Designing a minibinder for a DUF4376 protein

The target is a DUF4376 domain-containing protein from Aeromonadaceae.

Target sequence: MENHKGKTVYNKQTKAERKITELGPIPDTETELAPGPDDVWDETTASWRLDPVAINRHQKAKHAEINTWRDQQEQTPVEHDGHHWDTDAASRARIISVLMAGVMPLDYWTDADNNDQPMTLDQLRELYAAIVQQGGRIHDRQRTMKADVSALTTIEEVQAYPVGWPAEVTA

Starting binder: MKVEPYKDDDGKYIVRVTDDDGNEYELELTPLDGDESPLEFFDDDDADFFKDVFFLALIYGADGNFEFDLPKQRIRFYKDDDDD

A model of the two together, with the target as the first chain:
């Protein structure tokens, strides 16, 4: 008869701790391996592993933080031809409306510092191209950060992942 | 807006976008850089950026020879030809 009296065991499903007081083999519902707070038992490996549900939840929260950063960046003025230009949704809609109409309503466009700059239709197209190219850089960066977060294997790493441009997040 | 990335029968990478009015637009993607499938670049929820890309292509692509570079791929806009 096996003697495990005094050993600490943990329930594989509930994580409840107890000390063995009986003779006989350790029940197959229990293990001597101590779990962490976010562990679930993996019967295939006979060990604790990080609960995929817990890490997934934290990854989703970090992805939402990245989306907030992305949306903020997409509304930040773009530098073009030595000036800064508004890029919020209303400003983009005005640019699109003029470009689709094919006619400048005035011979200028107001920059983000409220200065009127001479502007032809061709120049307004170039400004919109610059806005879209900056949008592409923002989009690429947020994809990179989301992929990085998805590859992390601990909740601590996910929570600590810095959101921003590489130059702003000193790794 | 609905984004549908796929690889066509000729092996080209295509993203079809349907706007809120039901208009459809197709972008041809050519990878510029390395191993990533261009389709994954557009597998995201950044609808405002995708809409800007389509309007830029529509505004420039009236002549049918438009190319536009993003960080990792070249976009080419095709205008459908009607024969009738």
């Amino acid at each position: 008869m096996e003697n495990h009296k005094g050993k600490t065991v943990y329930n594989k499903q509930t994580k409840a701790e107890r000390k063995i007081t009986e003779l006989g083999p350790i029940p197959d519902t229990e293990t001597e391996l101590a779990p962490g707070p976010d562990d679930v038992w993996d019967e295939t490996t006979a060990s604790w592993r990080l609960d995929p549900v817990a890490i997934n939840r934290h990854q989703k929260a970090k992805h939402a933080e990245i989306n907030t950063w992305r949306d903020q960046q997409e509304q930040t003025p773009v530098e073009h031809d030595g000036h800064h230009w508004d890029t919020d949704a209303a400003s983009r809609a005005r640019i699109i409306s003029v470009l689709m109409a094919g006619v400048m309503p005035l011979d200028y466009w107001t920059d983000a510092d409220n200065n009127d700059q001479p502007m032809t239709l061709d120049q307004l197209r170039e400004l919109y191209a610059a806005i879209v190219q900056q949008g592409g850089r923002i989009h690429d960066r947020q994809r990179t950060m989301k992929a990085d977060v998805s590859a992390l294997t601990t909740i601590e790493e996910v929570q600590a992942y810095p959101v921003g441009w590489p130059a702003e997040v000193t790794a | 807006m609905k984004v549908e990335p796929y690889k066509d029968d000729d092996g080209k990478y295509i993203v079809r976008v349907t706007d809120d009015d039901g208009n459809e637009y197709e972008l041809e993607l050519t990878p510029l850089d390395g191993d990533e499938s261009p389709l994954e670049f557009f597998d995201d929820d950044d609808a405002d950026f995708f809409k800007d890309v389509f309007f830029l292509a529509l505004i420039y692509g009236a002549d049918g020879n438009f190319e536009f570079d993003l960080p990792k791929q070249r976009i080419r806009f095709y205008k459908d030809d009607d024969d009738d």

Every structure and binding outcome described here is predicted by computer rather than measured.

Q: Binder Glu40 makes a backbone hydrogen bond to target Arg143, while Asp45 forms salt bridges with target Arg70 and Lys146, and Lys72 with target Asp140. What do E40W, D45E and K72N do together?

A: The mutant badly underperforms the starting design in silico. It has no reliable pose, and no single mutation can be blamed.

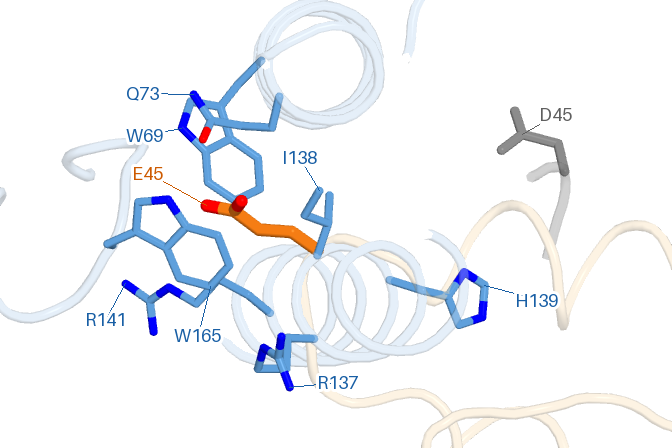
D45E overlaid on the earlier pose near target Arg137, His139 and Arg141, with the old side chain gray, the new one orange and target residues blue. Throughout, dashed lines are the polar contacts of just the one model drawn; only those that persist from model to model count as bonds in the text.

Q: Binder loop residue Phe41 rests against target His139 and Asp140. How does F41Y fare?

A: It outperforms in silico and becomes the incumbent. Tyr41 keeps the packing and backbone hydrogen bond with His139, though binder Lys72 loses its salt bridge. A hydroxyl may suit this polar patch, but no new bond explains the gain.

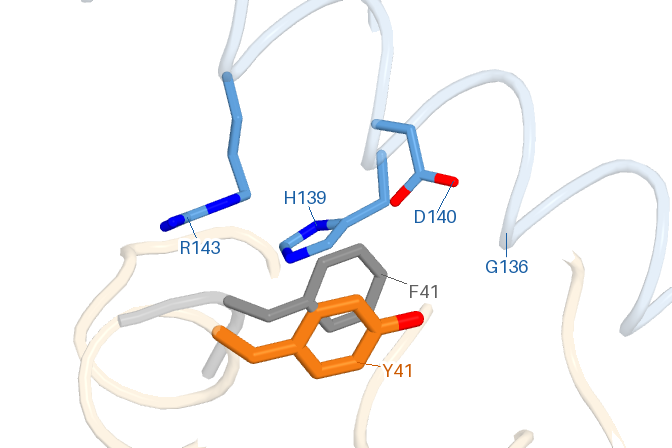
F41Y beside target His139, Asp140 and Arg143.

Q: Binder Glu40 now pairs with target Arg143. In the binder helix, Phe55 contacts target Ile96 and Tyr128, and Leu58 contacts target Met100. What about E40V, F55L and L58F?

A: This mutant heavily underperforms in silico, with no dependable pose. Losing the charge or reshaping the hydrophobic face could be responsible.

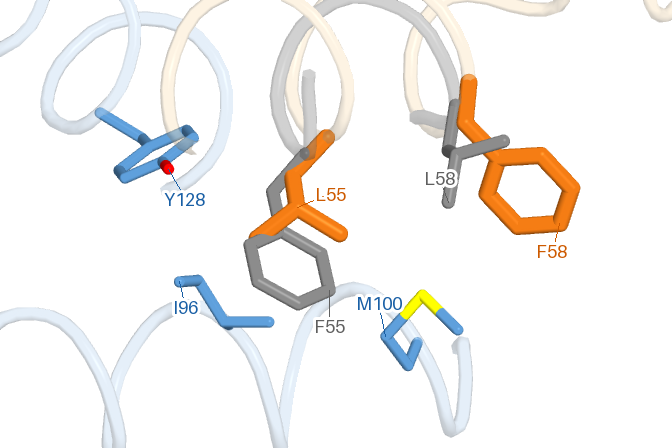
F55L and L58F with target Ile96, Met100 and Tyr128.

Q: Ile59, in the same helix, lies against target Leu99, Arg125 and Tyr128. What happens with I59L?

A: It underperforms in silico. Leu59 trades Arg125 for target Met100, which binder Leu58 stops touching. Both side chains are equally large, so the branching probably matters.

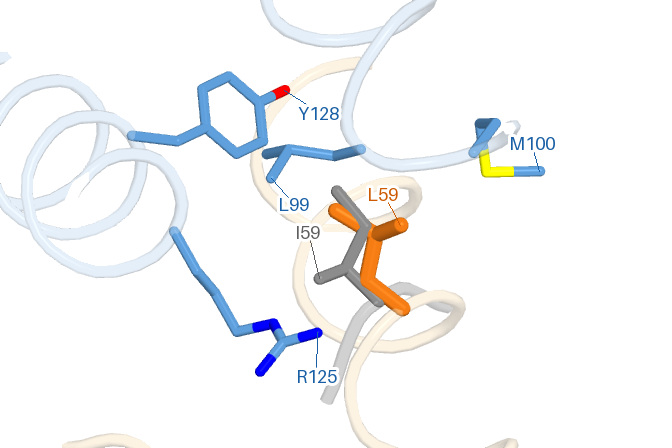
I59L among target Leu99, Met100, Arg125 and Tyr128.

Q: Binder Glu36, Asp46 and Asp63 form salt bridges with target Arg143, Arg70 and Arg125 respectively, though each also sits near a like charge. How do E36D, D46S and D63Q compare?

A: In silico, the combination underperforms the incumbent. Asp36 loses steady contact, Ser46 only grazes target His139, and Gln63 only grazes Arg125. Binder Asp44 loses its Arg70 bridge too. The lost pairings likely outweigh any relief from repulsion.

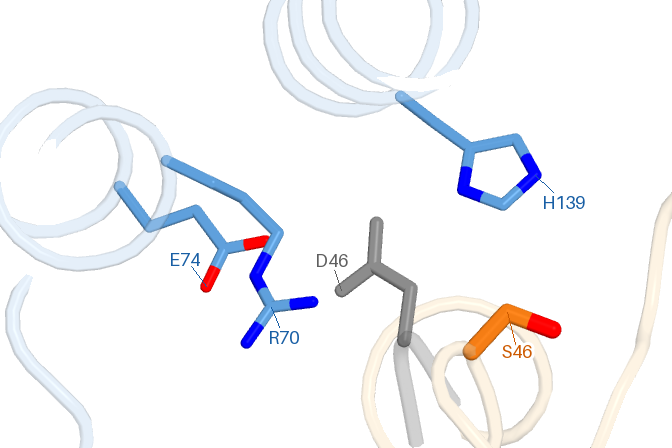
D46S near target Arg70, Glu74 and His139.

Q: Pro71, in a binder loop, sits against target Gly136 and Arg137. What does P71G do?

A: The mutant underperforms in silico. Gly71 merely brushes target Asp140, and binder Leu58 loses touch with target Met100. Removing the ring probably costs both packing and loop rigidity.

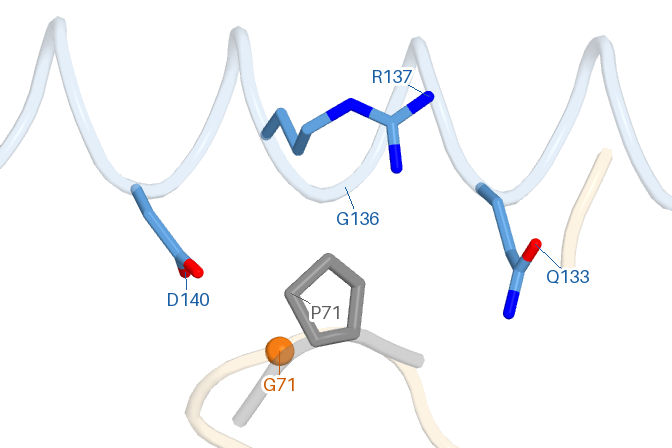
P71G with target Gln133, Gly136, Arg137 and Asp140.

Q: Binder Ile59 still meets target Leu99, Arg125 and Tyr128. How does I59K fare?

A: It underperforms in silico, and the pose shifts. Lys59 touches only Arg125, while binder Tyr41 moves from target His139 to His63. A positive charge seems ill suited to a hydrophobic patch edged by arginine.

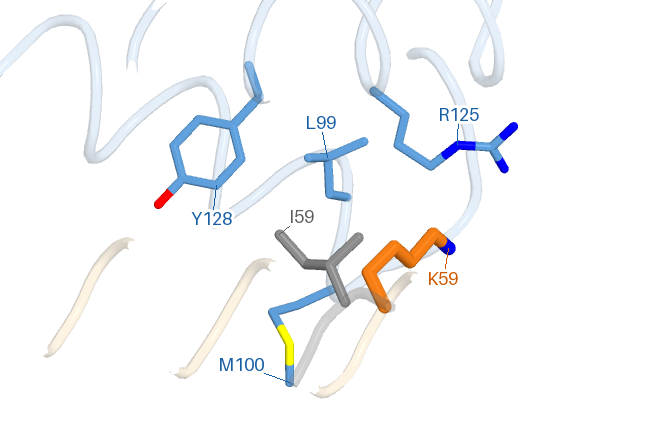
I59K among target Leu99, Met100, Arg125 and Tyr128.

Q: Binder Glu36 pairs with target Arg143, and Phe50 rests on target His139. Asp52, in the binder helix, bridges to target Arg92 and hydrogen-bonds to Tyr128. What follows from E36Y, F50T and D52V?

A: The mutant underperforms in silico by a wide margin, and its pose is uncertain. Valine cannot supply Asp52's polar side-chain bonds, but the other mutations also remove interacting groups.

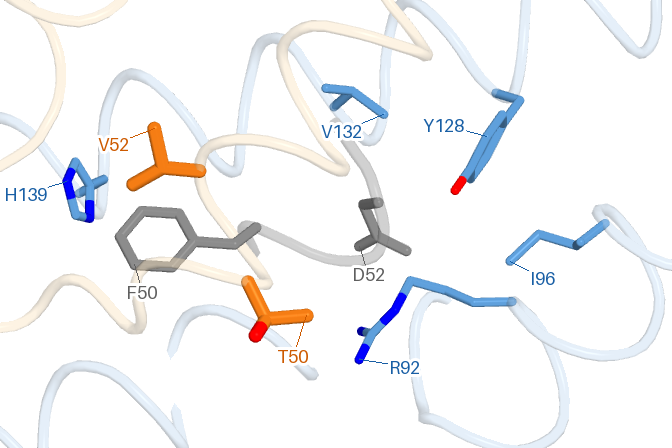
D52V and F50T overlaid on the earlier pose, near target Arg92, Tyr128 and His139.

Q: Binder Phe49 covers target Gly135, Gly136 and His139. What if F49Q joins E36Y and D52I, which replace the acids facing target Arg143 and Arg92?

A: The result severely underperforms in silico, without a trustworthy pose. Glycines leave a shallow surface that suits a flat ring, so glutamine may fit poorly, though the lost charges could matter as much.

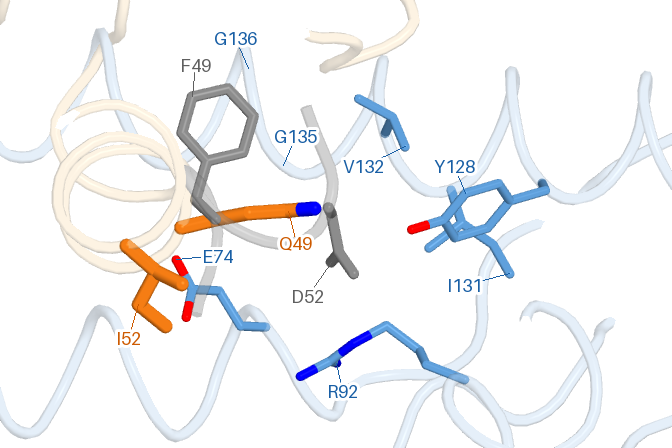
D52I and F49Q overlaid on the earlier pose, near target Arg92, Tyr128, Gly135 and Gly136.

Q: Binder Asp52 bonds to target Arg92 and Tyr128, Leu56 nestles against target Tyr128, Ala129 and Val132, and Tyr60 skims target Arg125 and Ala129. What about D52Y, L56V and Y60S?

A: They greatly underperform in silico, and no credible pose emerges. Every mutant replacing Asp52 has fared this way, which suggests that it matters, although it never changes alone.

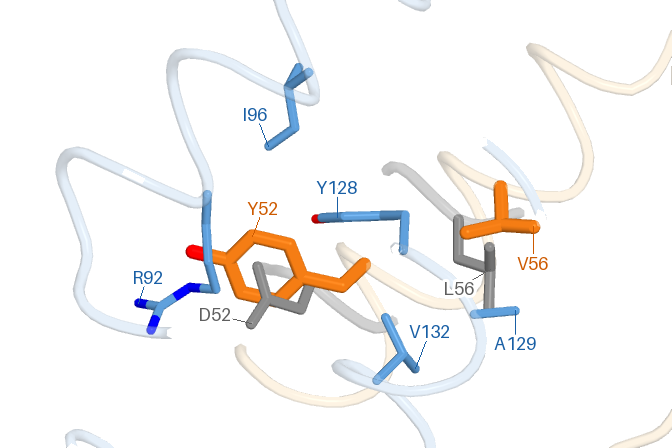
D52Y and L56V with target Arg92, Tyr128, Ala129 and Val132.

Q: Asp69, on a binder strand, hydrogen-bonds through its backbone to target Gln133. What does D69Q do?

A: It outperforms in silico and joins F41Y in the incumbent. The backbone bond persists. Elsewhere, binder Ser37 and Pro38 gain backbone bonds to target Arg143, and Tyr41 leaves target His139 for His63. The new side chain has no target partner, so the benefit is probably indirect.

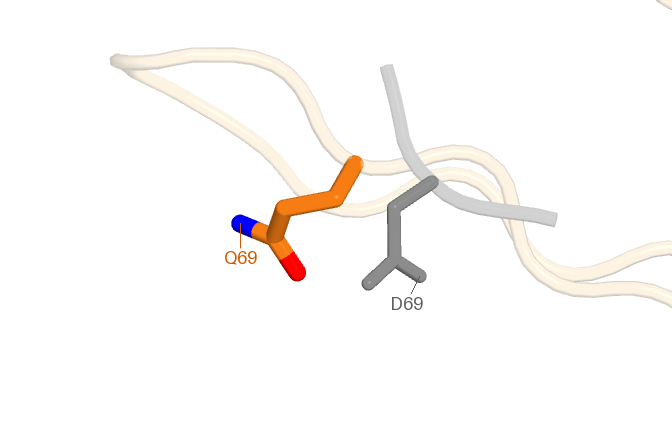
D69Q, with no target residue close enough to be drawn.

Q: Binder Tyr41 now contacts target His63, Lys146 and Ala147 and hydrogen-bonds to Ser150. Binder Phe49 covers target Gly135, Gly136 and His139, and Phe50 also touches His139. How do Y41R, F49H and F50R fare?

A: This mutant drastically underperforms in silico. Arg41 pairs with target Asp140 but lies near the positive Arg143, His49 loses Gly136, and Arg50 finds no lasting partner. Reduced aromatic packing and charge repulsion may both contribute.

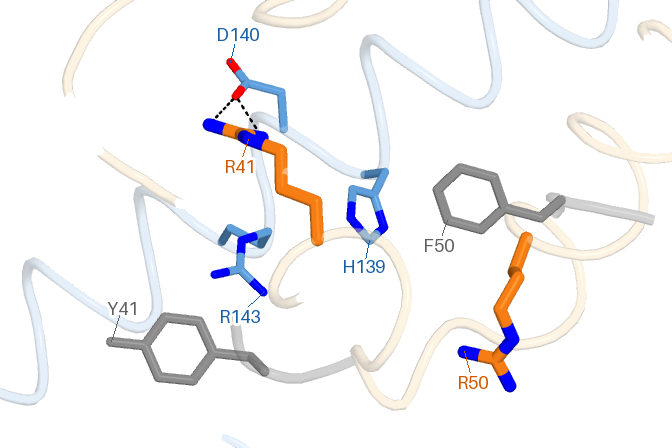
Y41R and F50R near target His139, Asp140 and Arg143, with the old binder overlaid on the new pose.

Q: Binder Phe49 lies over target Gly135, Gly136 and His139. What happens with F49W alone?

A: In silico, it underperforms by a large margin. Trp49 keeps those contacts and even hydrogen-bonds to the backbone of target Val132. However, binder Ser37 and Pro38 let go of target Arg143, and Tyr41 returns to His139. The bigger ring may disturb the fit, though the contacts hardly explain so large a drop.

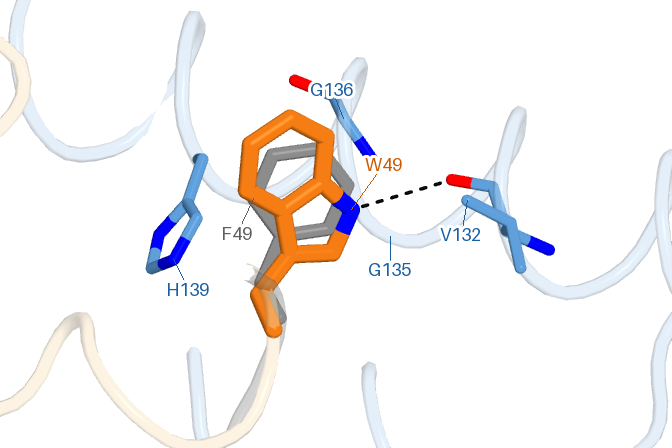
F49W against target Val132, Gly135, Gly136 and His139.

Q: Binder Phe50 leans on target His139. How does F50L compare?

A: The mutant underperforms in silico. Leu50 makes no persistent contact, and binder Tyr41 and Phe42 settle against His139 instead. Reaching that histidine from position 50 seems to take an aromatic ring.

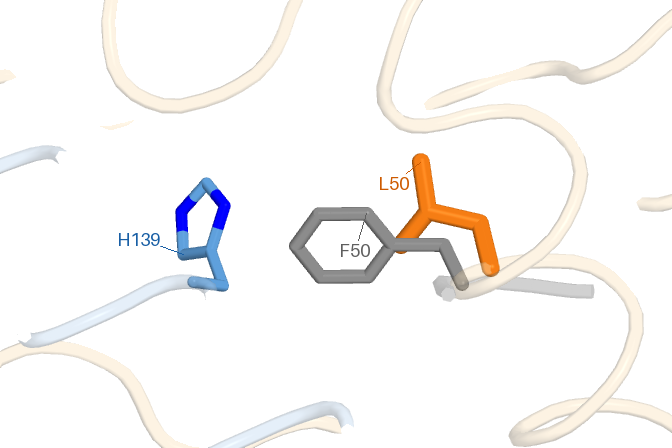
F50L beside target His139.

Q: Binder Lys72 hydrogen-bonds to target Thr144 and, through its backbone, to Asp140. Binder Gln73 also bonds to Asp140, while Asp80 has no steady contact. What do K72N, Q73L and D80E do?

A: Together they outperform in silico, and all three enter the incumbent. Asn72 keeps its predecessor's bonds and adds side-chain bonding and packing with Asp140. Leu73 lightly touches target His139, Asp140 and Arg143, and Glu80 stays unengaged. Binder Asp48 gains a salt bridge to target Arg92, while Asp46 loses its bridge to Arg70. Asn72's short amide plausibly helps, but K72N is never tested alone and also appeared in the poorly performing first mutant.

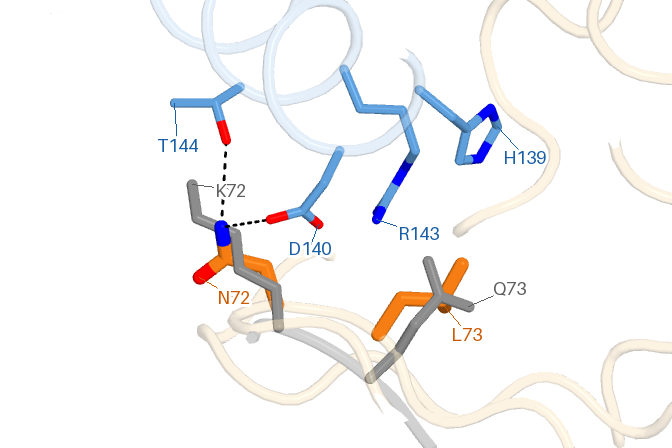
K72N and Q73L with target His139, Asp140, Arg143 and Thr144.

The best design overall carries F41Y, D69Q, K72N, Q73L and D80E. It far outperforms the start in silico, with a confidently predicted interface.

Final binder: MKVEPYKDDDGKYIVRVTDDDGNEYELELTPLDGDESPLEYFDDDDADFFKDVFFLALIYGADGNFEFQLPNLRIRFYKEDDDD

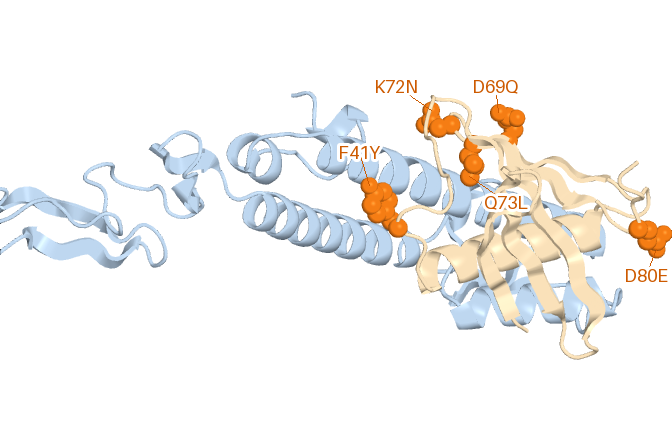
The final complex, with the target pale blue, the binder pale orange and side chains that differ from the start as orange spheres.

The predictions favor a binder helix with a closely fitted hydrophobic face: Phe49 over target Gly135 and Gly136, Phe50 against His139, and Ile59 against Leu99 and Tyr128. Binder Phe55 and Leu56 complete that face, though neither is tested alone. Around it they favor acids, with binder Asp48 and Asp52 facing target Arg92, and Asp43 and Asp45 facing Arg70.

At the edges, the predictions favor binder Tyr41, whose hydroxyl can reach target Ser150, along with Pro71 and a neutral Gln69. More tentatively, they favor Asn72 beside target Asp140 and Thr144. They argue against enlarging Phe49, replacing the rings at binder positions 50 and 71, reshaping or charging Ile59, and stripping away acids that pair with the target's arginines.